# Editing an antibody Fv against an SRCR domain-containing protein

The target is an SRCR domain-containing protein from Percomorphaceae, possibly just one domain of it.

Target sequence: FSCRSSFLVWYLLRAVRLADGDNKCSGRVEVLRHDQWGTVCDHAWDLREADVVCLELGCGLAESALHGAAFGPGKGEIWLRHVQCSGHESSLTRCAVVLQTNSYCTHEDDAGVKCSGETPPLW

Starting Fv, with heavy (HC) and light (LC) chains each numbered sequentially: VH: EVQLVESGGGLVQPGGSLRLSCAASGFTFSDYRMVWVRQAPGKGLEWVAFISMKGTRKYYADTMKGRFTISRDNSKNTLYLQMNSLRAEDTAVYYCTRTDGGGTSLEVWGQGTLVTVSS VL: DIQMTQSPSSLSASVGDRVTITCSASSSVFDVYWYQQKPGKSPKPWIYRTTSLASGVPSRFSGSGSGTDFTLTISSLQPEDFATYYCQHNDGFRWTFGQGTKVEIK

A model of the two together, with the target as the first chain:
Amino acid sequence: FSCRSSFLVWYLLRAVRLADGDNKCSGRVEVLRHDQWGTVCDHAWDLREADVVCLELGCGLAESALHGAAFGPGKGEIWLRHVQCSGHESSLTRCAVVLQTNSYCTHEDDAGVKCSGETPPLW
Amino acid sequence: EVQLVESGGGLVQPGGSLRLSCAASGFTFSDYRMVWVRQAPGKGLEWVAFISMKGTRKYYADTMKGRFTISRDNSKNTLYLQMNSLRAEDTAVYYCTRTDGGGTSLEVWGQGTLVTVSS
Amino acid sequence: DIQMTQSPSSLSASVGDRVTITCSASSSVFDVYWYQQKPGKSPKPWIYRTTSLASGVPSRFSGSGSGTDFTLTISSLQPEDFATYYCQHNDGFRWTFGQGTKVEIK
Repeated sequence: FSCRSSFLVWYLLRAVRLADGDNKCSGRVEVLRHDQWGTVCDHAWDLREADVVCLELGCGLAESALHGAAFGPGKGEIWLRHVQCSGHESSLTRCAVVLQTNSYCTHEDDAGVKCSGETPPLW
Repeated sequence: EVQLVESGGGLVQPGGSLRLSCAASGFTFSDYRMVWVRQAPGKGLEWVAFISMKGTRKYYADTMKGRFTISRDNSKNTLYLQMNSLRAEDTAVYYCTRTDGGGTSLEVWGQGTLVTVSS
Repeated sequence: DIQMTQSPSSLSASVGDRVTITCSASSSVFDVYWYQQKPGKSPKPWIYRTTSLASGVPSRFSGSGSGTDFTLTISSLQPEDFATYYCQHNDGFRWTFGQGTKVEIK
């Protein structure tokens, strides 16, 4: 029994994914809640939140925080309607959520990211 | 160069109507939410109206109570404010503004257009 | 609905003075935004997300605060800093400005 399995189990229990992007390090941000994938509202969505997502997924730092369902609208619930990160959280799900926000978000407002990717710069 | 240019202001009698226009250039207009803000002479900034990227959602300050309608034409890169049943207290400079991407701040401001409501 | 109250509404100060402007929210907010406006001109973005200076804003400006209380500070007032400063909040659909603080030369 190897302690390496704790990293793999934690990795396999991810609650965040990217959908409908150009590659595995770009796409609409989706969050798993109650066994259902849902989306994130782009309100107050910027590079701080995008960096948390990109780093959590092993995709380096974010190049862009995308708005207006740039990768197309998702489906289901909009699980995170006003999320704000410091940029240092280990997961998007550990960022602050503003609970007083009435939802005026629709899937026209789904947040996305483009990450720098896993390839290091060529120097 | 990113620019917002308002037009359509002028002198109007109480109860009258005006339509303000805002021409946007230097950015992809349909990628941004837009806001009207006004400022009465010698007074502070007051939010008027908000419109989503596709124009499907619109919100107004309570004081506008169905008298004003925000709209946009993304094919013409133009924002509009239709003002009806104008009152003296609507006298102000009206600013067209573009939000940041996340819709929390007003990044770009036009020069404003003056609306004067008086007999 | 969140209201933003600025204090003071006006102040007079000399070049070189340290100036502090406060913005109080009627209930807790995550961030506030600041704008500078000179007479006859449109407002300019000045401070984003409570603490981040907009492009071209001198380092003598700083922003701070959390919860209900936020400040804009000028460490050493310069002639070009005489203006009106507004704080702003957005709760997802409503845009709320403070009433403004006018900074005048003594």

All structures and binding effects discussed here are computed, not measured.

## HC Y59R + LC F93I

This variant performs about as well as the starting design in silico. HC Y59 in CDR-H2 and LC F93 in CDR-L3 both rest against target Y104. The new arginine only grazes that ring and the isoleucine finds no lasting partner, while HC T104 gains contact with target H43. Neither aromatic seems essential in this setting. The starting Fv remains the working design.

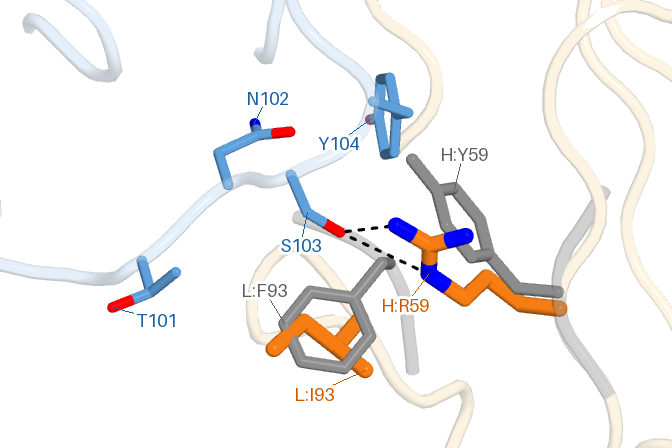
LC F93I and HC Y59R near target N102, S103 and Y104, with old side chains in gray, new ones in orange and target residues in blue. These views use one predicted model apiece and draw its polar contacts as dashes; the description keeps to bonds found in a majority of the models.

## HC K54T + LC R49Y

The predicted effect is strongly negative. HC K54 in CDR-H2 lies against target E108, and LC R49 in CDR-L2 forms salt bridges with target D46 and E49, despite the nearby positive charge of target R48. The variant cannot be placed reliably on the target. Removing two positive charges from beside acidic residues is a plausible cause.

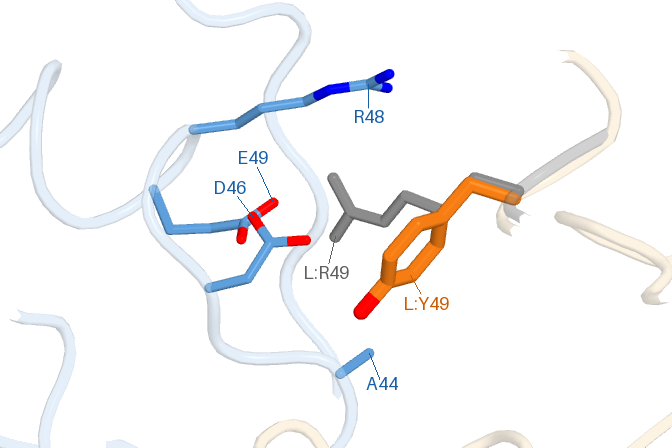
LC R49Y, overlaid on the earlier design's pose, near target D46, R48 and E49.

## HC T104D + LC F93Y

This pair underperforms badly in silico, and its binding mode is uncertain. In the working design, HC T104 in CDR-H3 touches target A44, and LC F93 touches target Y104. Aspartate would bring negative charge toward a loop carrying target D42 and D46, while tyrosine adds a hydroxyl that needs room and a partner. Either could be responsible.

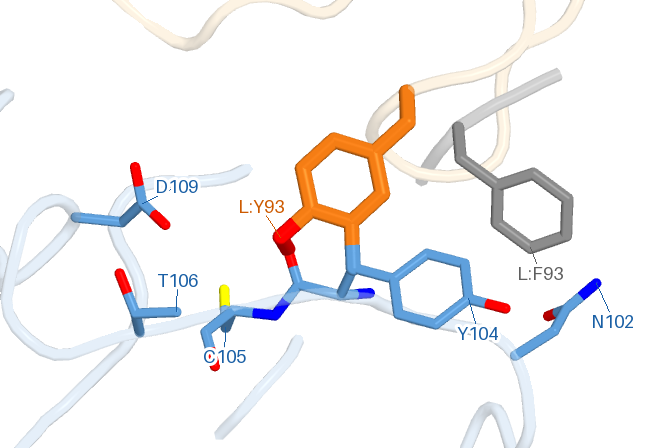
LC F93Y beside target N102, Y104 and D109.

## HC R33S + HC T56I + HC G103N + LC F30Y

Together these edits have a large negative predicted effect. HC R33 in CDR-H1 pairs with target D42 and D109, and HC T56 in CDR-H2 hydrogen-bonds to target E108. Serine lacks the charge for the first role, and isoleucine the hydroxyl for the second. HC G103 skims target H43, and LC F30 in CDR-L1 covers target Q84 and A96. With no dependable structure for the variant, the polar losses are only a likely explanation.

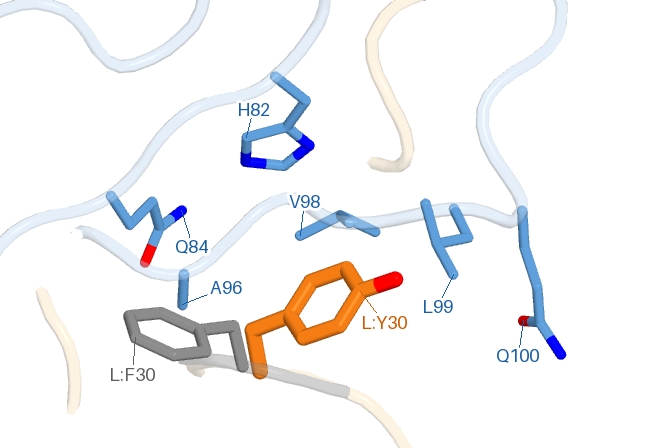
LC F30Y, superposed on the earlier design's pose, near target Q84, A96 and V98.

## HC R33E + HC Y59N + HC G101A + LC F30L

The variant underperforms by a wide margin in silico. Glutamate at HC 33 would face target D42 and D109, probably turning attraction into repulsion. The other edits remove rings from target Y104 and from the target's Q84 and A96 patch, and add a methyl near target H67. No trustworthy complex emerges to show which matters most.

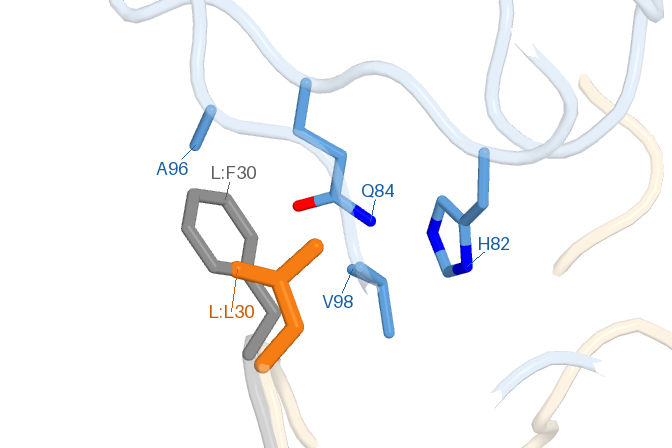
LC F30L, laid onto the earlier design's pose, near target H82, Q84, A96 and V98.

## HC G103N + LC F93L

This variant far outperforms the working design in silico. Where glycine only skims target H43, HC N103 in CDR-H3 hydrogen-bonds to it through its own backbone and also presses against target Y104. LC L93 trades the phenylalanine's contact with target Y104 for target N102 and S103, and HC R57 gains a salt bridge to target E108.

Asparagine may help by linking two target loops, and the smaller leucine may make room around target Y104, but their contributions cannot be separated. HC G103N also appears in the unfavorable set containing HC R33S, so a combined result is no verdict on each edit. Both edits enter the working design.

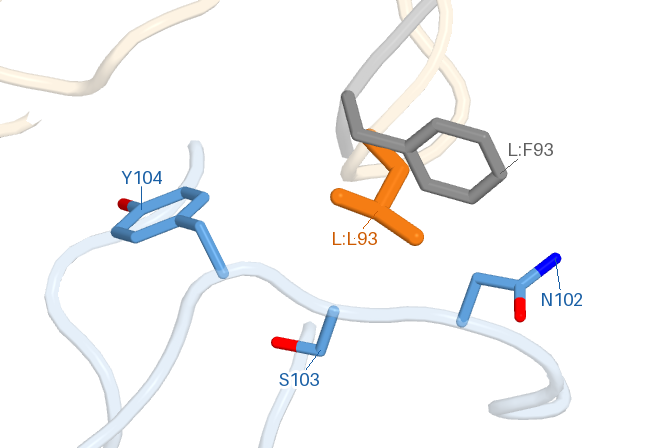
LC F93L beside target N102, S103 and Y104.

## HC R57H + HC G102Y + LC F30L + LC R49Y

The predicted effect is sharply negative, with no reliable placement. HC R57 in CDR-H2 bridges to target E108 and D109, which a shorter, mostly neutral histidine is unlikely to manage. LC R49Y removes the charge facing target D46 and E49. Tyrosine may also crowd the backbone bond between HC G102 and target A44, while LC 30 loses its ring.

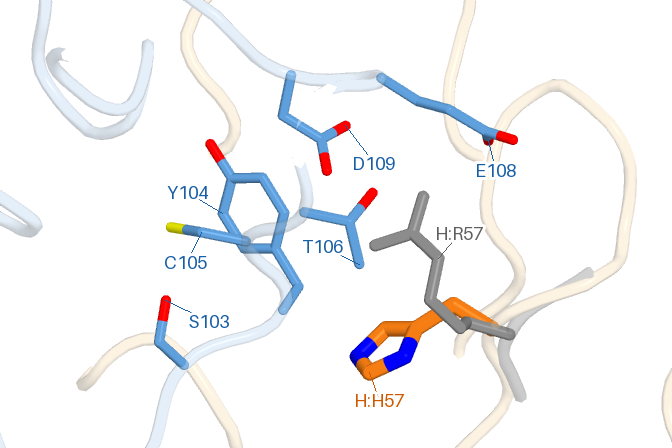
HC R57H, overlaid on the earlier design's pose, near target Y104, T106, E108 and D109.

## HC R33K + HC K54R + HC T56N + LC D31S

Here the predicted effect is positive. HC K33 keeps the salt bridges to target D42 and D109 and the contact with target Y104, and HC N56 keeps the hydrogen bond to target E108. HC R54 lies along that glutamate and forms a salt bridge, where the lysine now hardly reaches it. LC S31, like the aspartate, only brushes target Q84.

Elsewhere, LC R49 moves a hydrogen bond from target Q84 to the backbone of target C85, and LC N90 meets target H43. Arginine's longer reach at HC 54 is an attractive explanation, though it is not isolated. All four edits are carried forward.

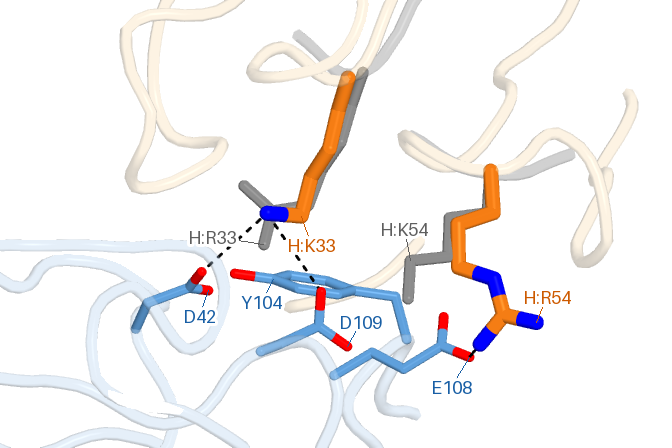
HC R33K and HC K54R with target D42, Y104, E108 and D109.

## HC R54Q + HC R57S + HC G101L + LC R49G

In silico, this combination underperforms severely. It removes three arginines that between them pair with target E108, D109, D46 and E49, and puts a bulky leucine near target D42 and H67. The variant has no well-defined position on the target, consistent with losing so much charge complementarity.

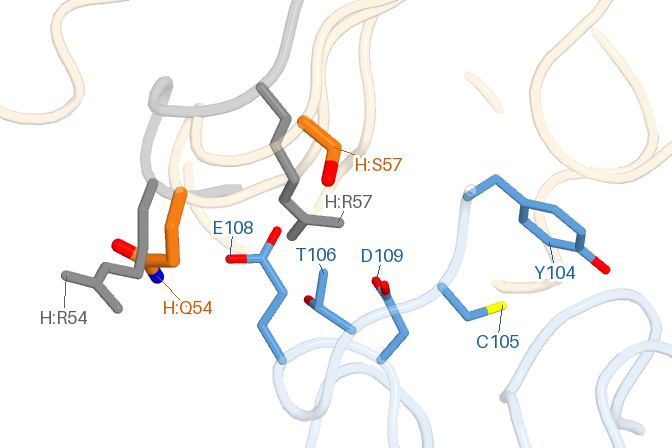
HC R57S and HC R54Q near target T106, E108 and D109.

## HC F50I + HC R54K + HC N56V + LC L93Y

These edits have a strongly negative predicted effect. Target E108 loses both its salt bridge from HC 54 and its hydrogen bond from HC 56, where valine offers no polar side chain. Target Y104 loses contact with HC 50, HC K33 and HC N103. LC Y93 still touches that ring and adds a hydrogen bond to target D109, apparently too little to compensate.

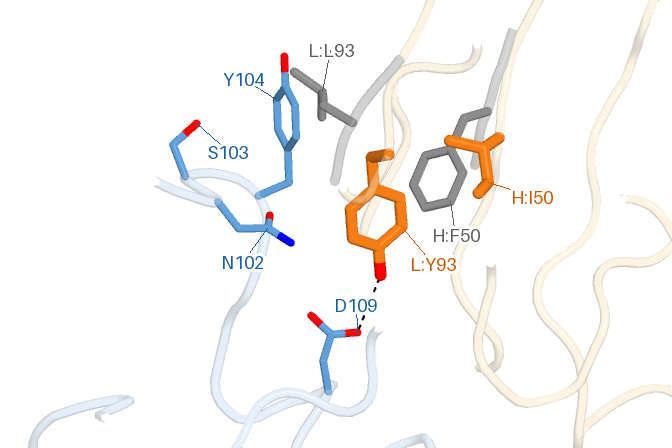
LC L93Y and HC F50I around target N102, Y104 and D109.

## HC K33H + HC N56K + HC G102L + LC G92R

The variant greatly underperforms in silico and yields no credible complex. In the working design, HC G102 and LC G92 make backbone-to-backbone hydrogen bonds with target A44 and Y104, respectively. Such close approaches may leave no space for large side chains. Histidine probably weakens the pairing of HC 33 with target D42 and D109, and any attraction between HC K56 and target E108 fails to rescue the set.

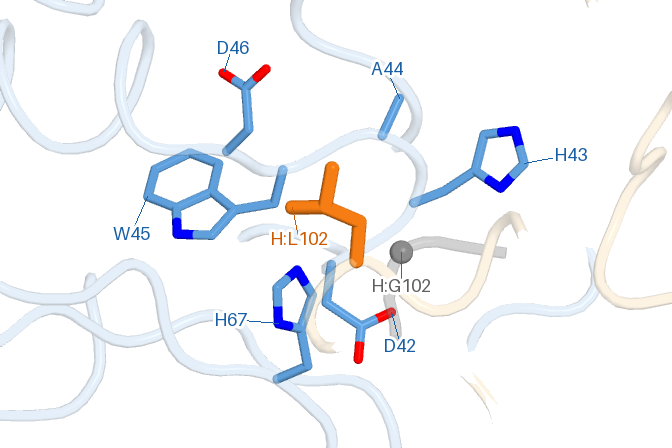
HC G102L beside target H43, A44 and H67.

## HC R57L + LC S52R

A large negative effect is predicted, and the bound arrangement is unresolved. Leucine cannot reproduce the salt bridges from HC R57 to target E108 and D109, or its hydrogen bond to the backbone of target Y104. LC S52 in CDR-L2 hydrogen-bonds to target R48, so arginine there would bring like charges together. Positive charge is unlikely to suit every part of this site.

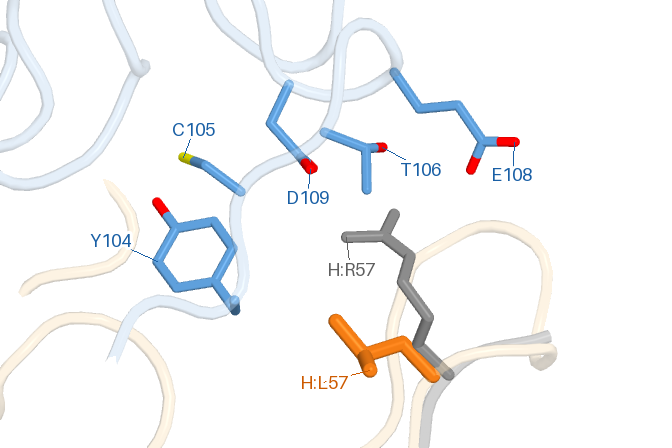
HC R57L, superposed on the earlier design's pose, near target Y104, E108 and D109.

## LC A54L + LC L93Y

This pair underperforms in silico. LC 54 has no stable target contact with either side chain. LC Y93 keeps the leucine's contact with target Y104 but not with target N102. HC N103, LC N90 and LC D91 lose their contacts with target Y104, H43 and Q100, respectively, although LC S31 gains a hydrogen bond to target Q84. The larger tyrosine may be displacing its neighbors.

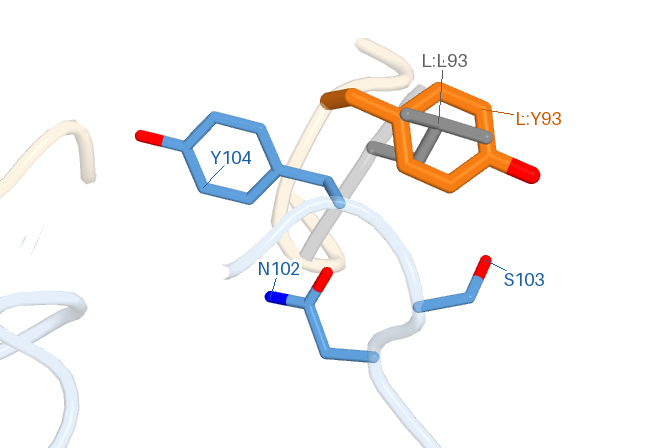
LC L93Y beside target N102, S103 and Y104.

## LC F30L + LC N90D

The predicted effect is heavily negative. LC L30 still meets target Q84 and V98 but exchanges target A96 for H82, and LC D90 in CDR-L3 all but loses target H43. Across the interface, HC K33 and HC F50 come away from target Y104, and HC R54 loses its salt bridge to target E108. Modest LC edits thus seem able to shift how the HC sits.

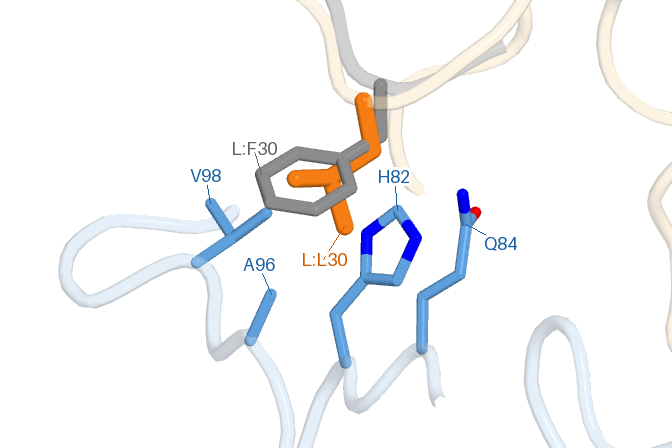
LC F30L with target H82, Q84, A96 and V98.

## HC R54K + HC D100Y + LC F30L + LC S52Y

Compared with the working design, this variant underperforms greatly in silico. HC K54 loses target E108, LC L30 again swaps target A96 for H82, and LC Y52 rests on target R48 without the serine's hydrogen bond. HC Y100 only grazes target D46. The backbone bond to target A44 passes from HC G102 to HC G101, and HC G102 turns from target H43 to H67, suggesting that CDR-H3 has slipped.

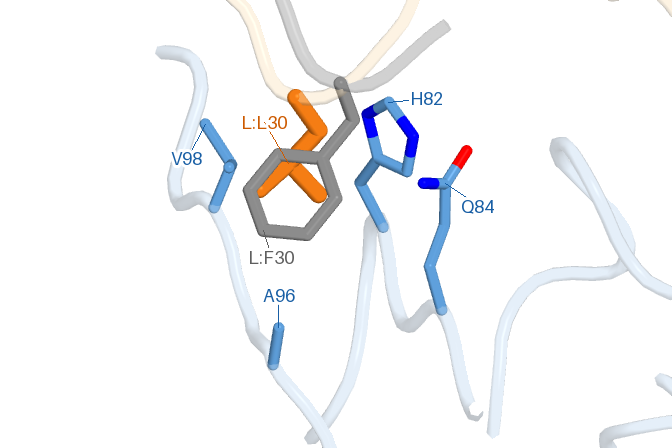
LC F30L near target H82, Q84, A96 and V98.

## HC K33H + HC G102Q + LC F30S + LC G92S

The predicted effect of this set is negative and large. Both glycines that bond to the target backbone acquire side chains, HC 33 loses its dependable charge beside target D42 and D109, and serine offers little to cover target Q84, A96 and V98. Any of these could matter, and the variant's placement is too uncertain to say more.

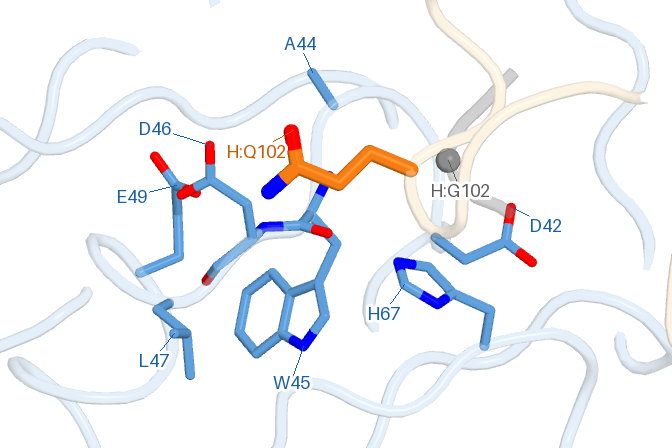
HC G102Q, laid onto the earlier design's pose, near target D42, A44 and D46.

## HC R54K + HC R57Q + LC F30L + LC N90D

This variant underperforms by a wide margin in silico. HC K54 retains a salt bridge to target E108, LC L30 keeps the phenylalanine's partners, and LC D90 hydrogen-bonds to target H43. HC Q57, however, bonds only to target T106, giving up target E108, D109 and the Y104 backbone. HC N56 also loses its hydrogen bond to target E108. The missing arginine at HC 57 is the leading suspect, although LC F30L + LC N90D also fares poorly with that arginine present.

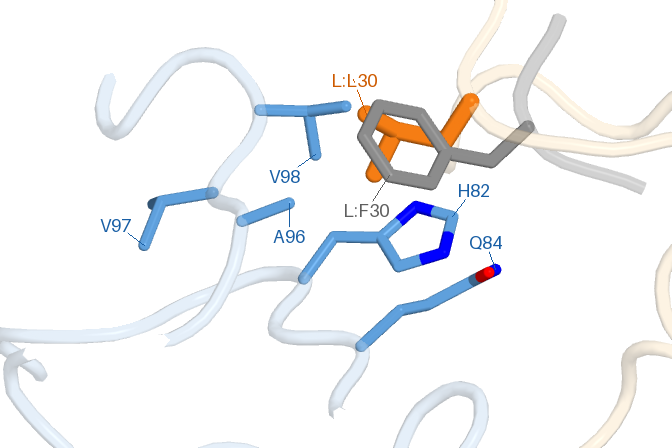
LC F30L against target Q84, A96 and V98.

## The resulting design

The best design overall carries HC R33K + HC K54R + HC T56N + HC G103N + LC D31S + LC F93L. It far outperforms the starting Fv in silico, and its interface is predicted with confidence.

Final sequence: VH: EVQLVESGGGLVQPGGSLRLSCAASGFTFSDYKMVWVRQAPGKGLEWVAFISMRGNRKYYADTMKGRFTISRDNSKNTLYLQMNSLRAEDTAVYYCTRTDGGNTSLEVWGQGTLVTVSS VL: DIQMTQSPSSLSASVGDRVTITCSASSSVFSVYWYQQKPGKSPKPWIYRTTSLASGVPSRFSGSGSGTDFTLTISSLQPEDFATYYCQHNDGLRWTFGQGTKVEIK

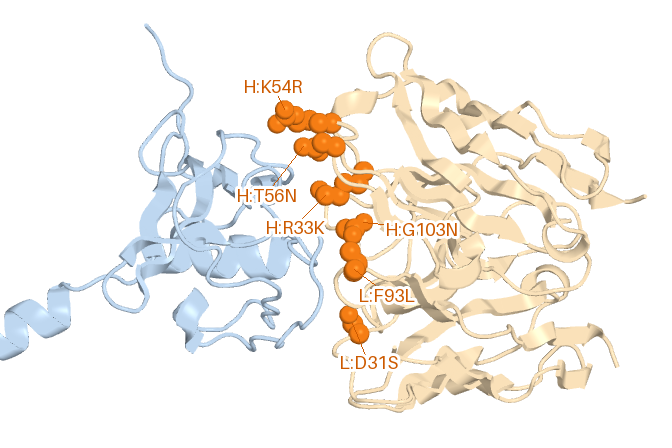
The whole final complex, with the target in pale blue, the binder in pale orange and side chains that differ from the start as orange spheres.

## What this target wants from a binder

The predictions favor positive side chains facing the target's acids: lysine or arginine at HC 33 for target D42 and D109, arginine at HC 57 for target E108 and D109, and arginine at LC 49 for target D46 and E49. Target E108 also appears best served by arginine at HC 54 and a small hydrogen-bonding residue, asparagine or threonine, at HC 56.

They also favor a close fit around target H43, A44 and Y104. Glycines at HC 102 and LC 92 supply backbone bonds, while HC F50, HC N103 and LC L93 surround the target tyrosine. Nearby, LC N90 meets target H43, LC F30 covers target Q84, A96 and V98, and neutral LC S52 bonds to target R48.

The predictions disfavor combinations that remove those positive charges, enlarge either glycine, replace LC F30, put tyrosine at LC 93, or introduce aspartate at HC 104 or LC 90. Because every variant changes several residues, each preference is an inference from edits made together.